A nanobody against a bacterial S9 peptidase

The target is a bacterial peptidase S9 prolyl oligopeptidase catalytic domain-containing protein.

Target sequence: MNLEIGFPGEAWMKGVTSAANKLIEMGVADPERLGVQGTSYGGYATNLLITQTNRFKAAINISGKVNMVSFYTDSPRLGVRNIHAPEKSQDRLGATLWQQPQKYIQHSAIMFADRIKTPLLLMCGEQDHNVPPRQLMEMYYALRRLGKEVEWVSYTNGGHGMPTTTVEEVKDYHKRIIDWYDSHLKGDLKKKAEEQKTETPAQ

Starting nanobody, numbered sequentially along its chain: EVQLVESGGGLVQAGGSLRLFCAASGFKLSDSNTAWLRQAPGKRREWVALIFIPGAILYADSVKDRFTISRDNAKNTVSLQMNSLKPEDTAIYFCAREDGESTILWGQGTQVTVSS

The predicted pose of the binder on its target:
């Protein structure tokens, strides 16, 4: 009973682990073929995690930052990455970017992009005023430069973490998540229906 | 040959502090991802804090701002400073390491009991 003790945050492992355990009990899933995904902080943690371990066969970062340096000095139009959100990240680091730049580098998945072996799907909304879409653009181009498997989907009407979007975008969003796992989680797993569903076209 | 040994558990009053230690032998913690987890009576084991090989750190929301994980490479130890302890923090605390290839090594656990 140790399948739930992987090194992503419990919130972002909980759904995948529970579905995998049920499918294994039914004789459908291979416990060695896990996916990981997260949204916002969970997306950040997912992207950082796959730079440090290869136990997952597919990953999805939804609206998660990847570069603490560019994020810190990037002022989203709202400027309301308010005191609580930046201080939460800065409190964990205990210093400004200029006092301890090494900590910001060490907490940035993009600085370890060359270590990623896990296929990564990046999903963001163009209307995201919390985590600018260019965070995912940075990771996309880094992985493309490194010859790594990556796809990037940006939804014109999407916000932070998805889905106050058009019906078409919502359907494409869910379809791309399901297809990503279907393509990368081997062992006759025709679908991971218990994890996510419904898709939204995006352009 | 390889093992993790936790220490520093005990009984403490609510609002108090404890520092847990995890000592590694047979391998370098600097080459491993290391975590603290806990299991309360009748509950599933849950993740608490994680420190990655390069030094990046993640915390569970329930312990954010109260707990601090740190690694001392010279002593080959990982510690967990627990401040502002609450009765719901009562649990057996485990350290675990993962070497990037999927093998997880567990310690035996140390009991933390927080009285009201």
């Amino acid at each position: 009973m140790n399948l739930e003790i992987g090194f992503p945050g419990e919130a972002w492992m909980k759904g995948v682990t529970s579905a995998a355990n049920k499918l294994i009990e039914m004789g459908v899933a291979d416990p060695e073929r896990l996916g990981v995904q997260g949204t916002s902080y969970g997306g950040y943690a997912t992207n950082l995690l796959i730079t440090q371990t290869n136990r997952f066969k597919a990953a999805i970062n939804i609206s998660g930052k990847v570069n603490m340096v560019s994020f810190y000095t990037d002022s989203p139009r709202l400027g309301v990455r308010n005191i609580h959100a930046p201080e939460k990240s800065q409190d964990r680091l205990g210093a400004t970017l200029w006092q301890q730049p090494q900590k910001y580098i060490q907490h940035s998945a993009i600085m370890f992009a060359d270590r990623i072996k896990t296929p990564l799907l990046l999903m963001c909304g163009e209307q995201d005023h919390n985590v600018p879409p260019r965070q995912l653009m940075e990771m996309y181009y880094a992985l493309r430069r490194l010859g790594k498997e990556v796809e990037w989907v940006s939804y014109t009407n999407g916000g932070h973490g998805m889905p106050t979007t058009t019906v078409e975008e919502v359907k494409d969003y869910h379809k791309r998540i399901i297809d990503w796992y279907d393509s990368h989680l081997k062992g006759d797993l025709k679908k991971k229906a218990e994890e996510q569903k419904t898709e939204t076209p995006a352009q | 040959e390889v093992q993790l040994v936790e220490s520093g558990g005990g009984l403490v009053q609510a609002g108090g502090s404890l520092r847990l230690f995890c000592a590694a032998s047979g391998f370098k913690l600097s080459d491993s991802n290391t975590a603290w987890l806990r299991q309360a009576p009748g509950k599933r084991r849950e993740w608490v804090a994680l420190i990655f090989i390069p030094g990046a750190i993640l915390y569970a929301d329930s312990v954010k701002d109260r707990f601090t994980i740190s690694r001392d490479n010279a002593k080959n130890t990982v510690s967990l400073q627990m401040n502002s302890l609450k009765p719901e923090d009562t649990a057996i605390y485990f350290c675990a390491r993962e070497d990037g290839e999927s093998t997880i090594l567990w310690g035996q656990g140390t009991q933390v009991t927080v009285s009201s």

All structures, and all judgments of how an edit affects binding, are computed rather than measured.

Trial 1 makes the edits Pro54Phe and Leu58Gln in the CDR2 loop of the starting binder, which serves as the template. Next to the template, the variant is predicted to bind far worse. Binder Pro54 rests against target Gln52 and Phe112 and hydrogen-bonds through its backbone to Gln106, while binder Leu58 touches target Ala45. The variant cannot be placed reliably, so its contacts are unknown. Either extra bulk at 54 or polarity at 58 could spoil the fit against these helices.

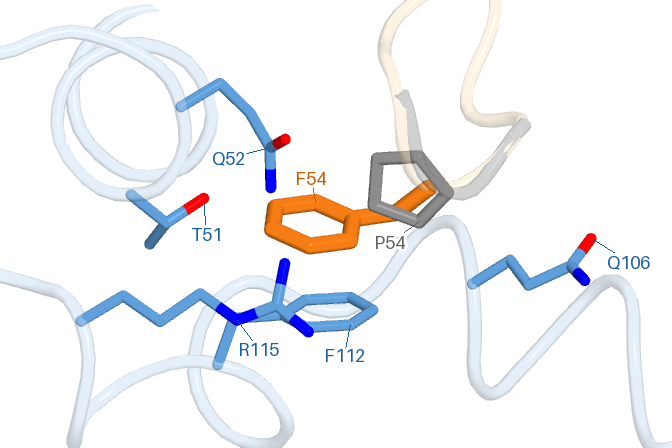
Pro54Phe overlaid on the template's pose near target Gln52, Gln106 and Phe112, with the old side chain gray, the new one orange and target residues blue. These views use one predicted model apiece and draw its polar contacts as dashes; the text counts only contacts that most of the models share.

Trial 2 combines Leu50Phe and Pro54Asp in CDR2. Given these edits, the model expects greatly diminished binding. In the template, binder Leu50 lies against target Phe7. No dependable pose emerges, but phenylalanine may crowd that contact, and aspartate would put a charge where proline's nonpolar ring meets target Phe112.

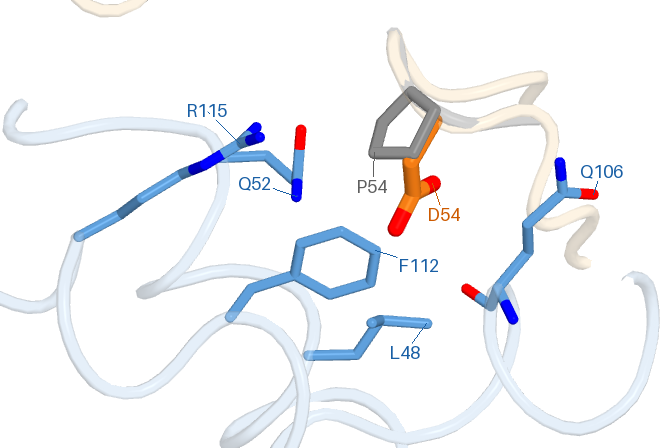
Pro54Asp overlaid on the template's pose near target Gln52, Gln106 and Phe112.

Trial 3 pairs Phe52Leu in CDR2 with Gly100Asn in CDR3. The takeaway is that predicted binding improves, and the variant becomes the template. Binder Phe52 contacts target Leu48, Leu49 and Gln52, and the smaller leucine keeps all but Leu49. Binder Gly100 only grazes target Thr53 and Asn54, and asparagine finds no steady partner. The binder changes position, perhaps seating better with leucine, but these contacts do not explain the gain.

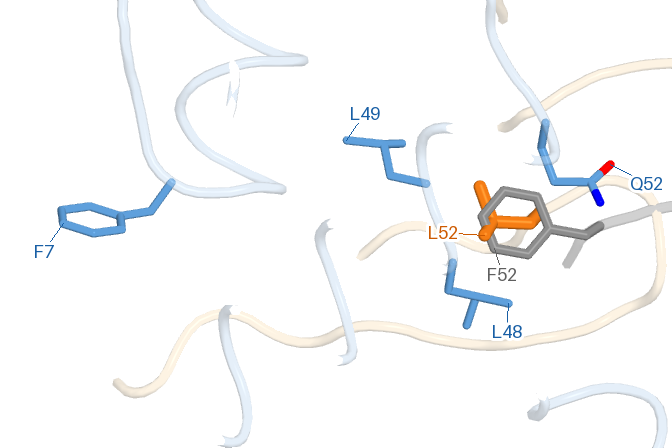
Phe52Leu beside target Leu48, Leu49 and Gln52.

Trial 4 introduces Ile57Thr in CDR2 and Glu98Asp in CDR3. Compared with the template, this variant is modelled to bind better, and both edits are carried forward in a new template. Binder position 57 keeps its backbone hydrogen bond to target His107. Binder Asp98 retains glutamate's hydrogen bond to target Thr53 and salt bridge with Arg55, and now also lies against that arginine. As the pose adjusts, binder Asn100 gains hydrogen bonds to target Thr53 and the backbone of Asn54. The shorter acid may draw the two loops together, although its effect cannot be separated from threonine's.

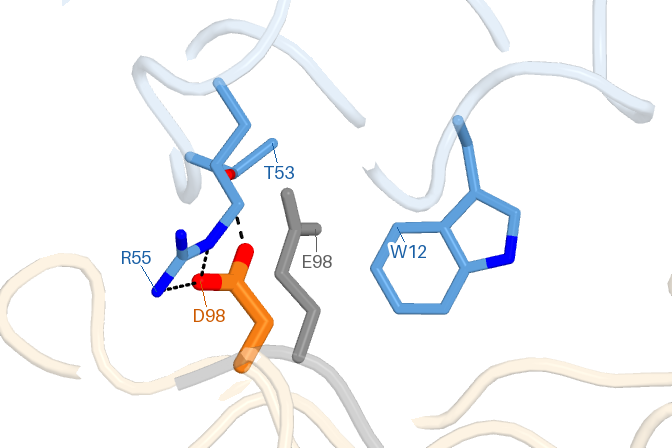
Glu98Asp beside target Trp12, Thr53 and Arg55.

Trial 5 places Glu101Trp and Ile104Gln in CDR3. With these edits, expected binding is much weaker. Binder Glu101 only brushes target Arg55, whereas binder Ile104 sits against it. The variant has no convincing placement. Glutamine may suit the arginine's hydrocarbon stem less well than isoleucine, or tryptophan may lack room.

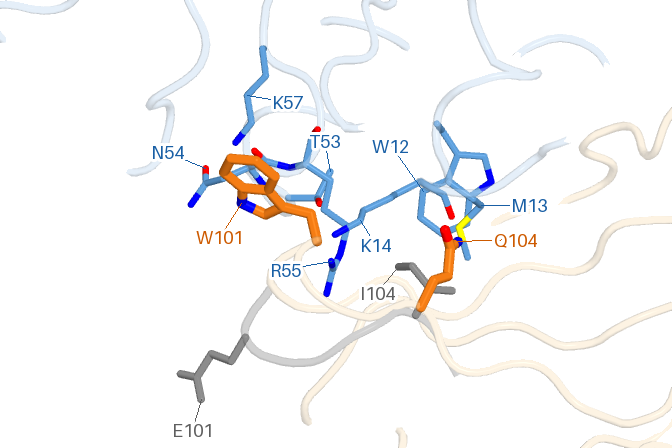
Glu101Trp and Ile104Gln overlaid on the template's pose near target Trp12, Asn54 and Arg55.

Trial 6 joins the reversion Leu52Phe to Ser102Glu in CDR3. The upshot is that predicted binding deteriorates sharply. Phenylalanine regains its contact with target Leu49, and binder position 102 keeps its backbone hydrogen bond to target Arg55, yet the binder moves. The ring may fit the present arrangement poorly, or another acid may disturb an already acidic CDR3. An added contact need not mean a better interface.

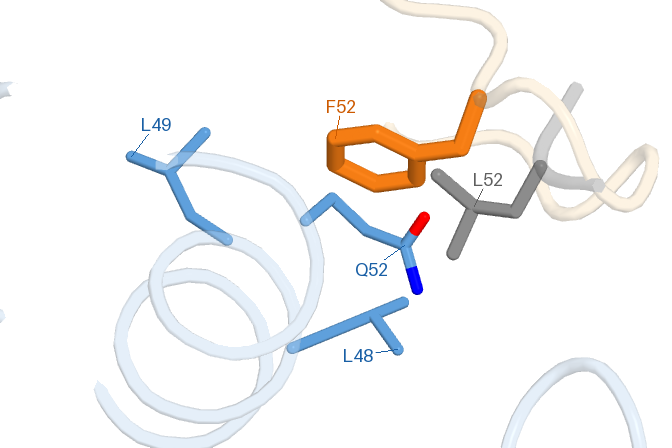
Leu52Phe beside target Leu48, Leu49 and Gln52.

Trial 7 makes Leu58Asp and Asn100Tyr. Against the template, the variant is predicted to bind far worse. Binder Leu58 nestles among target Tyr41, Tyr44 and Ala45, and binder Asn100 hydrogen-bonds to target Thr53 and the backbones of Gln52 and Asn54. Without a trustworthy new pose, the reasons are inferred: a carboxylate is costly to bury in a nonpolar patch, and tyrosine cannot copy the bonding geometry of a small amide.

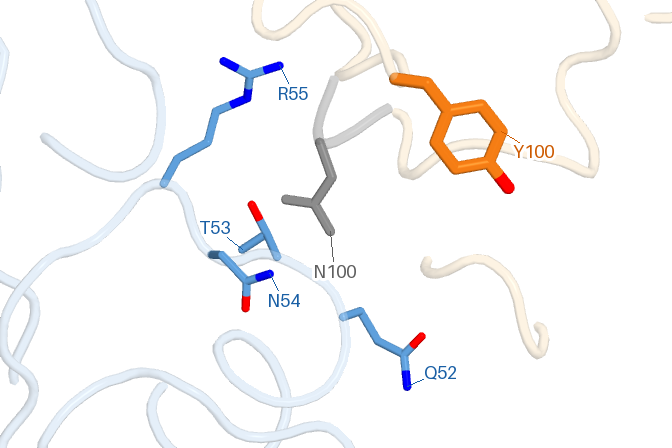
Asn100Tyr overlaid on the template's pose near target Gln52, Thr53 and Asn54.

Trial 8 combines Asn33Leu in CDR1 with Thr57Gln. Given this pair, the model expects much poorer binding. Binder Asn33 hydrogen-bonds to the backbone of target Gln52, whereas leucine can only lean on target Leu49, Gln52 and Thr53. The backbone bond from binder position 57 moves from target His107 to Tyr41. Binder Trp47 and Ile53 gain contacts, but Pro54 loses its hold, suggesting that the new packing is a poor exchange for the old alignment.

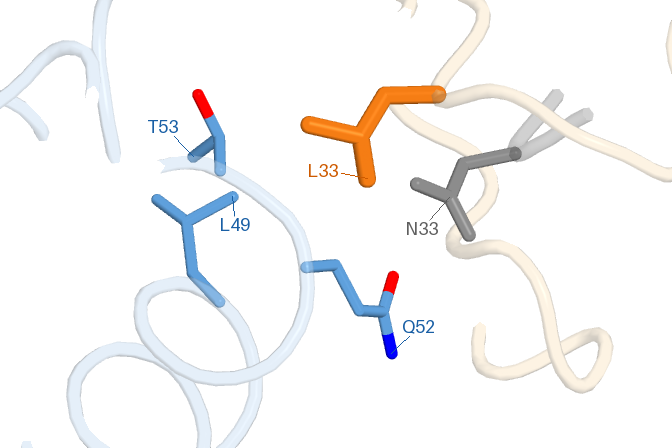
Asn33Leu beside target Leu49, Gln52 and Thr53.

Trial 9 alters CDR3 with Asp98Ile and Asp99Glu. The result is that computed binding falls steeply. Both binder aspartates form salt bridges with target Arg55. Isoleucine can supply neither a bridge nor the hydrogen bond to target Thr53, while glutamate keeps its charge at a longer reach. Disrupted charge pairing is a plausible cause, though no reliable pose confirms it.

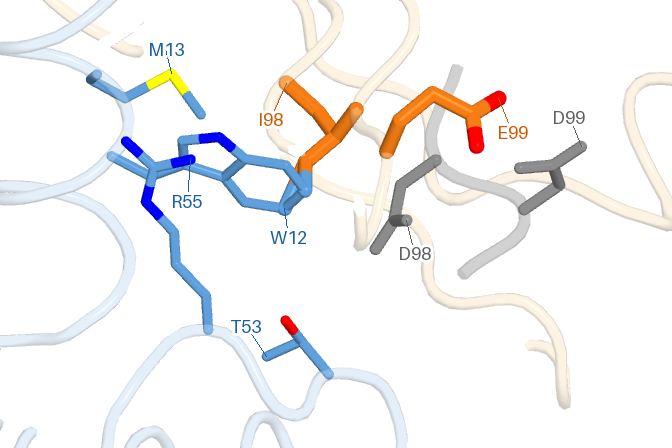
Asp98Ile and Asp99Glu with target Trp12, Thr53 and Arg55.

Trial 10 pairs Leu58Val with Ser102Asn. Next to the template, the variant is predicted to bind worse. In a shifted pose, valine still meets target Tyr41 and Ala45 but no longer reaches Tyr44. Binder position 102 retains its backbone bond to target Arg55. Incomplete filling of the aromatic patch may account for the decline, although neither edit is tested alone.

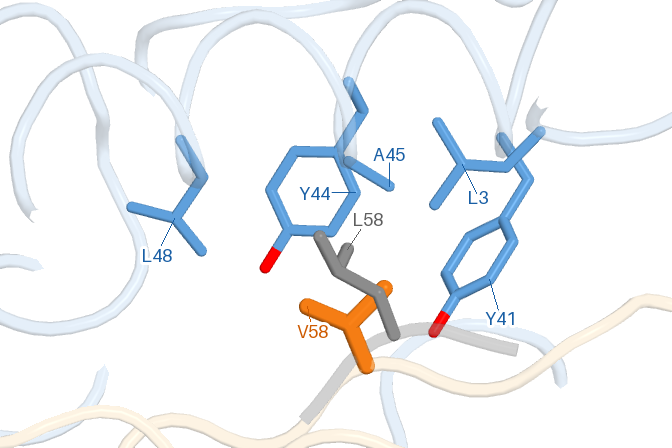
Leu58Val beside target Tyr41, Tyr44 and Ala45.

Trial 11 brings together Pro54Phe and Ala56Asp in CDR2. With both present, expected binding is greatly reduced. In the template, the methyl group of binder Ala56 sits by target His107, close to the site of binder Pro54. As with the earlier replacements of this proline, no credible pose results. That suggests a need for its compact, rigid ring, but each replacement comes with a second edit.

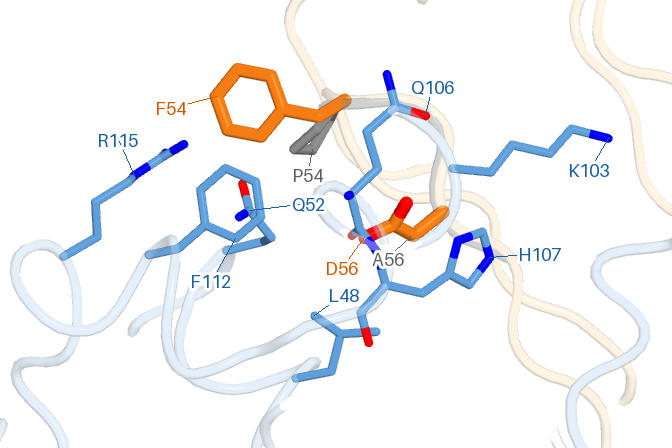
Pro54Phe and Ala56Asp overlaid on the template's pose near target Gln106, His107 and Phe112.

Trial 12 introduces Thr57Leu and Ser102Tyr. The takeaway is that predicted binding deteriorates. Both positions keep their backbone hydrogen bonds, to target His107 and Arg55 respectively, and neither larger side chain adds a contact. The binder shifts, but the contacts leave the loss unexplained.

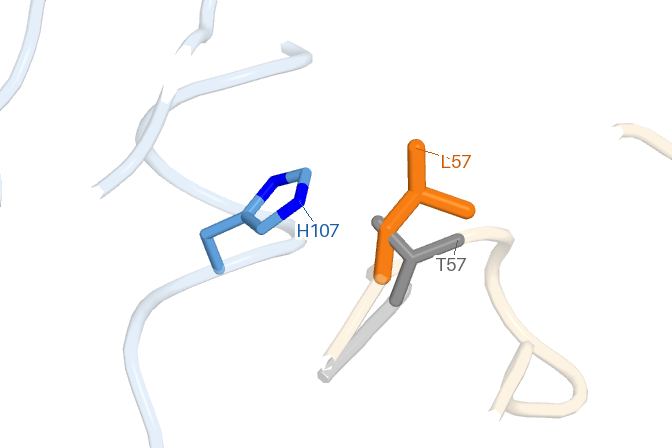
Thr57Leu beside target His107.

Trial 13 makes Asn33Phe and Ser102Gly. Relative to the template, the variant is modelled to bind far worse. Phenylalanine trades the hydrogen bond to target Gln52 for contact with target Leu23, Leu49 and Thr53. Glycine preserves the backbone bond to target Arg55, but in the altered pose binder Asn100 loses its bonds to target Thr53 and Asn54. The ring may displace CDR3, or glycine may loosen it.

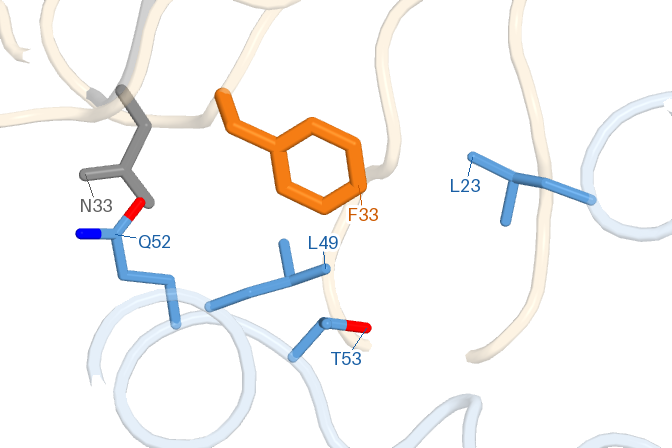
Asn33Phe beside target Leu23, Leu49, Gln52 and Thr53.

Trial 14 changes CDR2 with Ala56Gly and Tyr59Arg. Given these edits, the model expects diminished binding. Lacking alanine's methyl group, glycine only skims target Gln106 and His107. Binder Tyr59 lies against target Arg92 and bonds through its backbone to target Tyr41, whereas arginine brings a probably repulsive positive charge close to Arg92. Also lost are the backbone bond from binder Phe67 to target Arg92 and the contact of binder Ile104 with target Arg55.

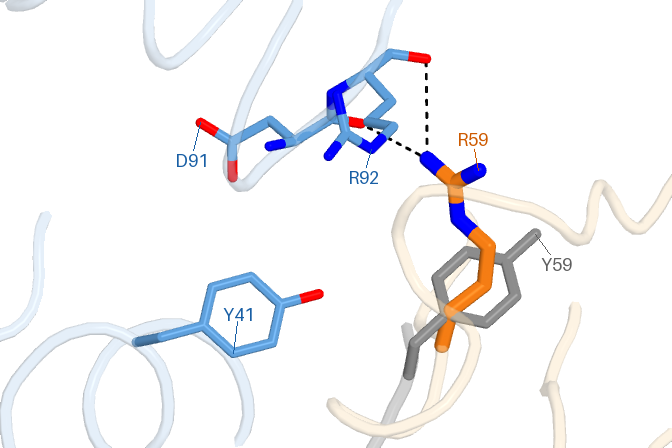
Tyr59Arg beside target Tyr41, Asp91 and Arg92.

Trial 15 combines Thr57Pro and Ile104Phe. The upshot is a large drop in predicted binding. Proline, which has no backbone amide hydrogen, touches target His107 but loses the hydrogen bond to it. Phenylalanine reaches target Pro8 and Trp12 as well as Arg55. As the binder moves, its Tyr59 gains a bond to target Arg92, but its Pro54 loses the bond to target Gln106 and its Leu58 leaves target Tyr44. The gains apparently fail to repay the disturbance to CDR2.

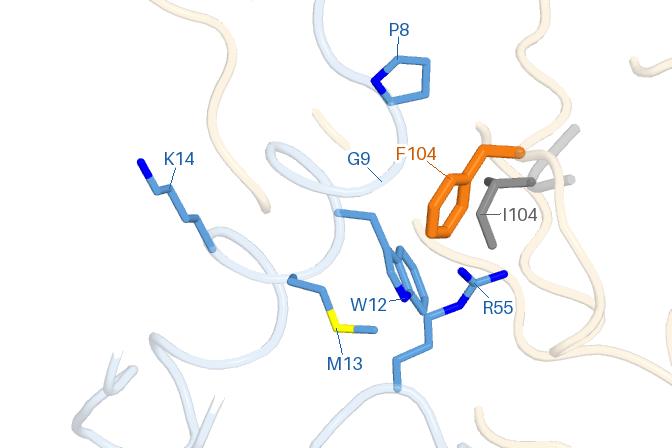
Ile104Phe beside target Pro8, Trp12 and Arg55.

Trial 16 pairs Asn33Asp with Ala56Leu. Compared with the template, the variant is predicted to bind far worse, and its placement is uncertain. Unlike asparagine, a charged aspartate side chain cannot donate a hydrogen bond to the backbone of target Gln52. Leucine may also be too large for alanine's place against target His107.

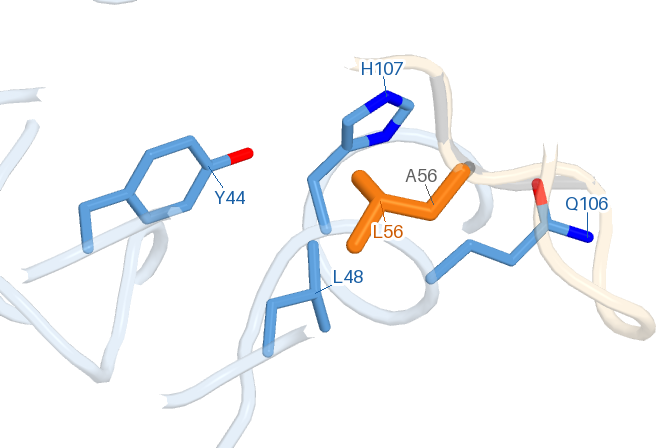
Ala56Leu overlaid on the template's pose near target Tyr44, Leu48 and His107.

Trial 17 makes Asn33Leu and Glu101Asp. With this pair, expected binding is much diminished. Leucine again gives up the bond to target Gln52, touching Leu49 and Thr53 instead, and aspartate loses glutamate's faint contact with target Arg55. The repositioned binder lacks the backbone bonds from its Pro54 and Thr57 to target Gln106 and His107. The resemblance to trial 8 suggests that binder Asn33 helps keep CDR2 aligned.

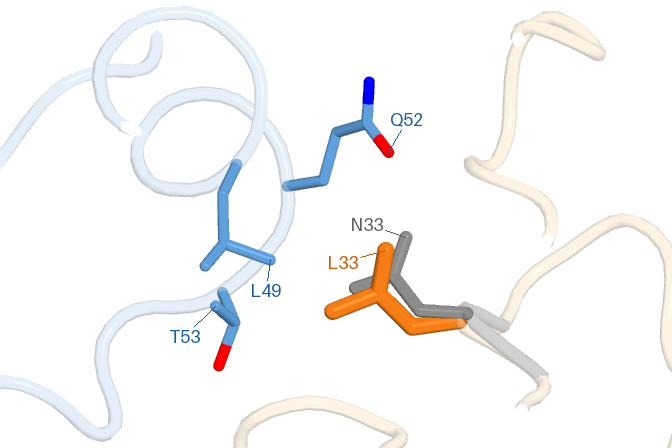
Asn33Leu near target Leu49, Gln52 and Thr53, with the old binder overlaid on the new pose.

The best design overall is the template from trial 4, carrying Phe52Leu, Ile57Thr, Glu98Asp and Gly100Asn. It is predicted to bind far better than the starting nanobody, with moderate confidence in the modelled interface.

Final sequence: EVQLVESGGGLVQAGGSLRLFCAASGFKLSDSNTAWLRQAPGKRREWVALILIPGATLYADSVKDRFTISRDNAKNTVSLQMNSLKPEDTAIYFCARDDNESTILWGQGTQVTVSS

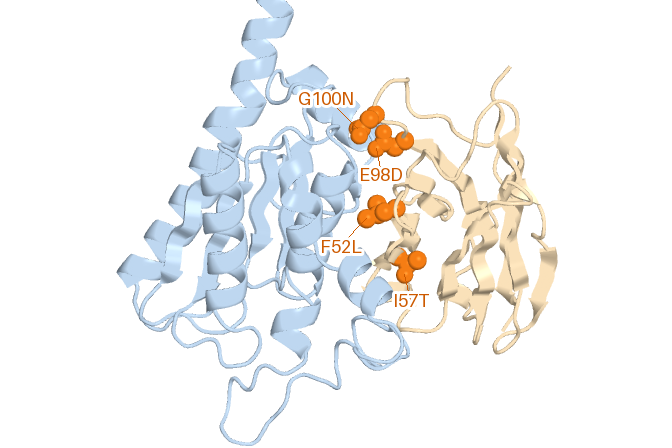
The final complex, with the target pale blue, the binder pale orange and the side chains that differ from the start as orange spheres.

Against this target's helices, the predictions favor nonpolar binder side chains of closely matched size: Leu52 against target Leu48 and Gln52, Pro54 against target Phe112, Ala56 against target His107, and Leu58 spanning target Tyr41, Tyr44 and Ala45. They also favor a backbone at binder position 57 that can hydrogen-bond to target His107, as threonine's does.

Elsewhere they favor mostly polar partners. The small amides of binder Asn33 and Asn100 bond to the target stretch from Gln52 to Asn54. Target Arg55 is held by the binder's acidic Asp98 and Asp99, aliphatic Ile104 and Ser102 backbone. Target Arg92 meets the binder's aromatic Tyr59 and its framework residues Asp65, Phe67 and Thr68.

Because the edits come in pairs, each preference remains an inference. Taken together, the predictions argue against hydrophobic residues at binder position 33, bulk or charge at 54 and 56, a shorter or polar residue at 58, a positive charge at 59, and extra packing gained at the cost of established hydrogen bonds.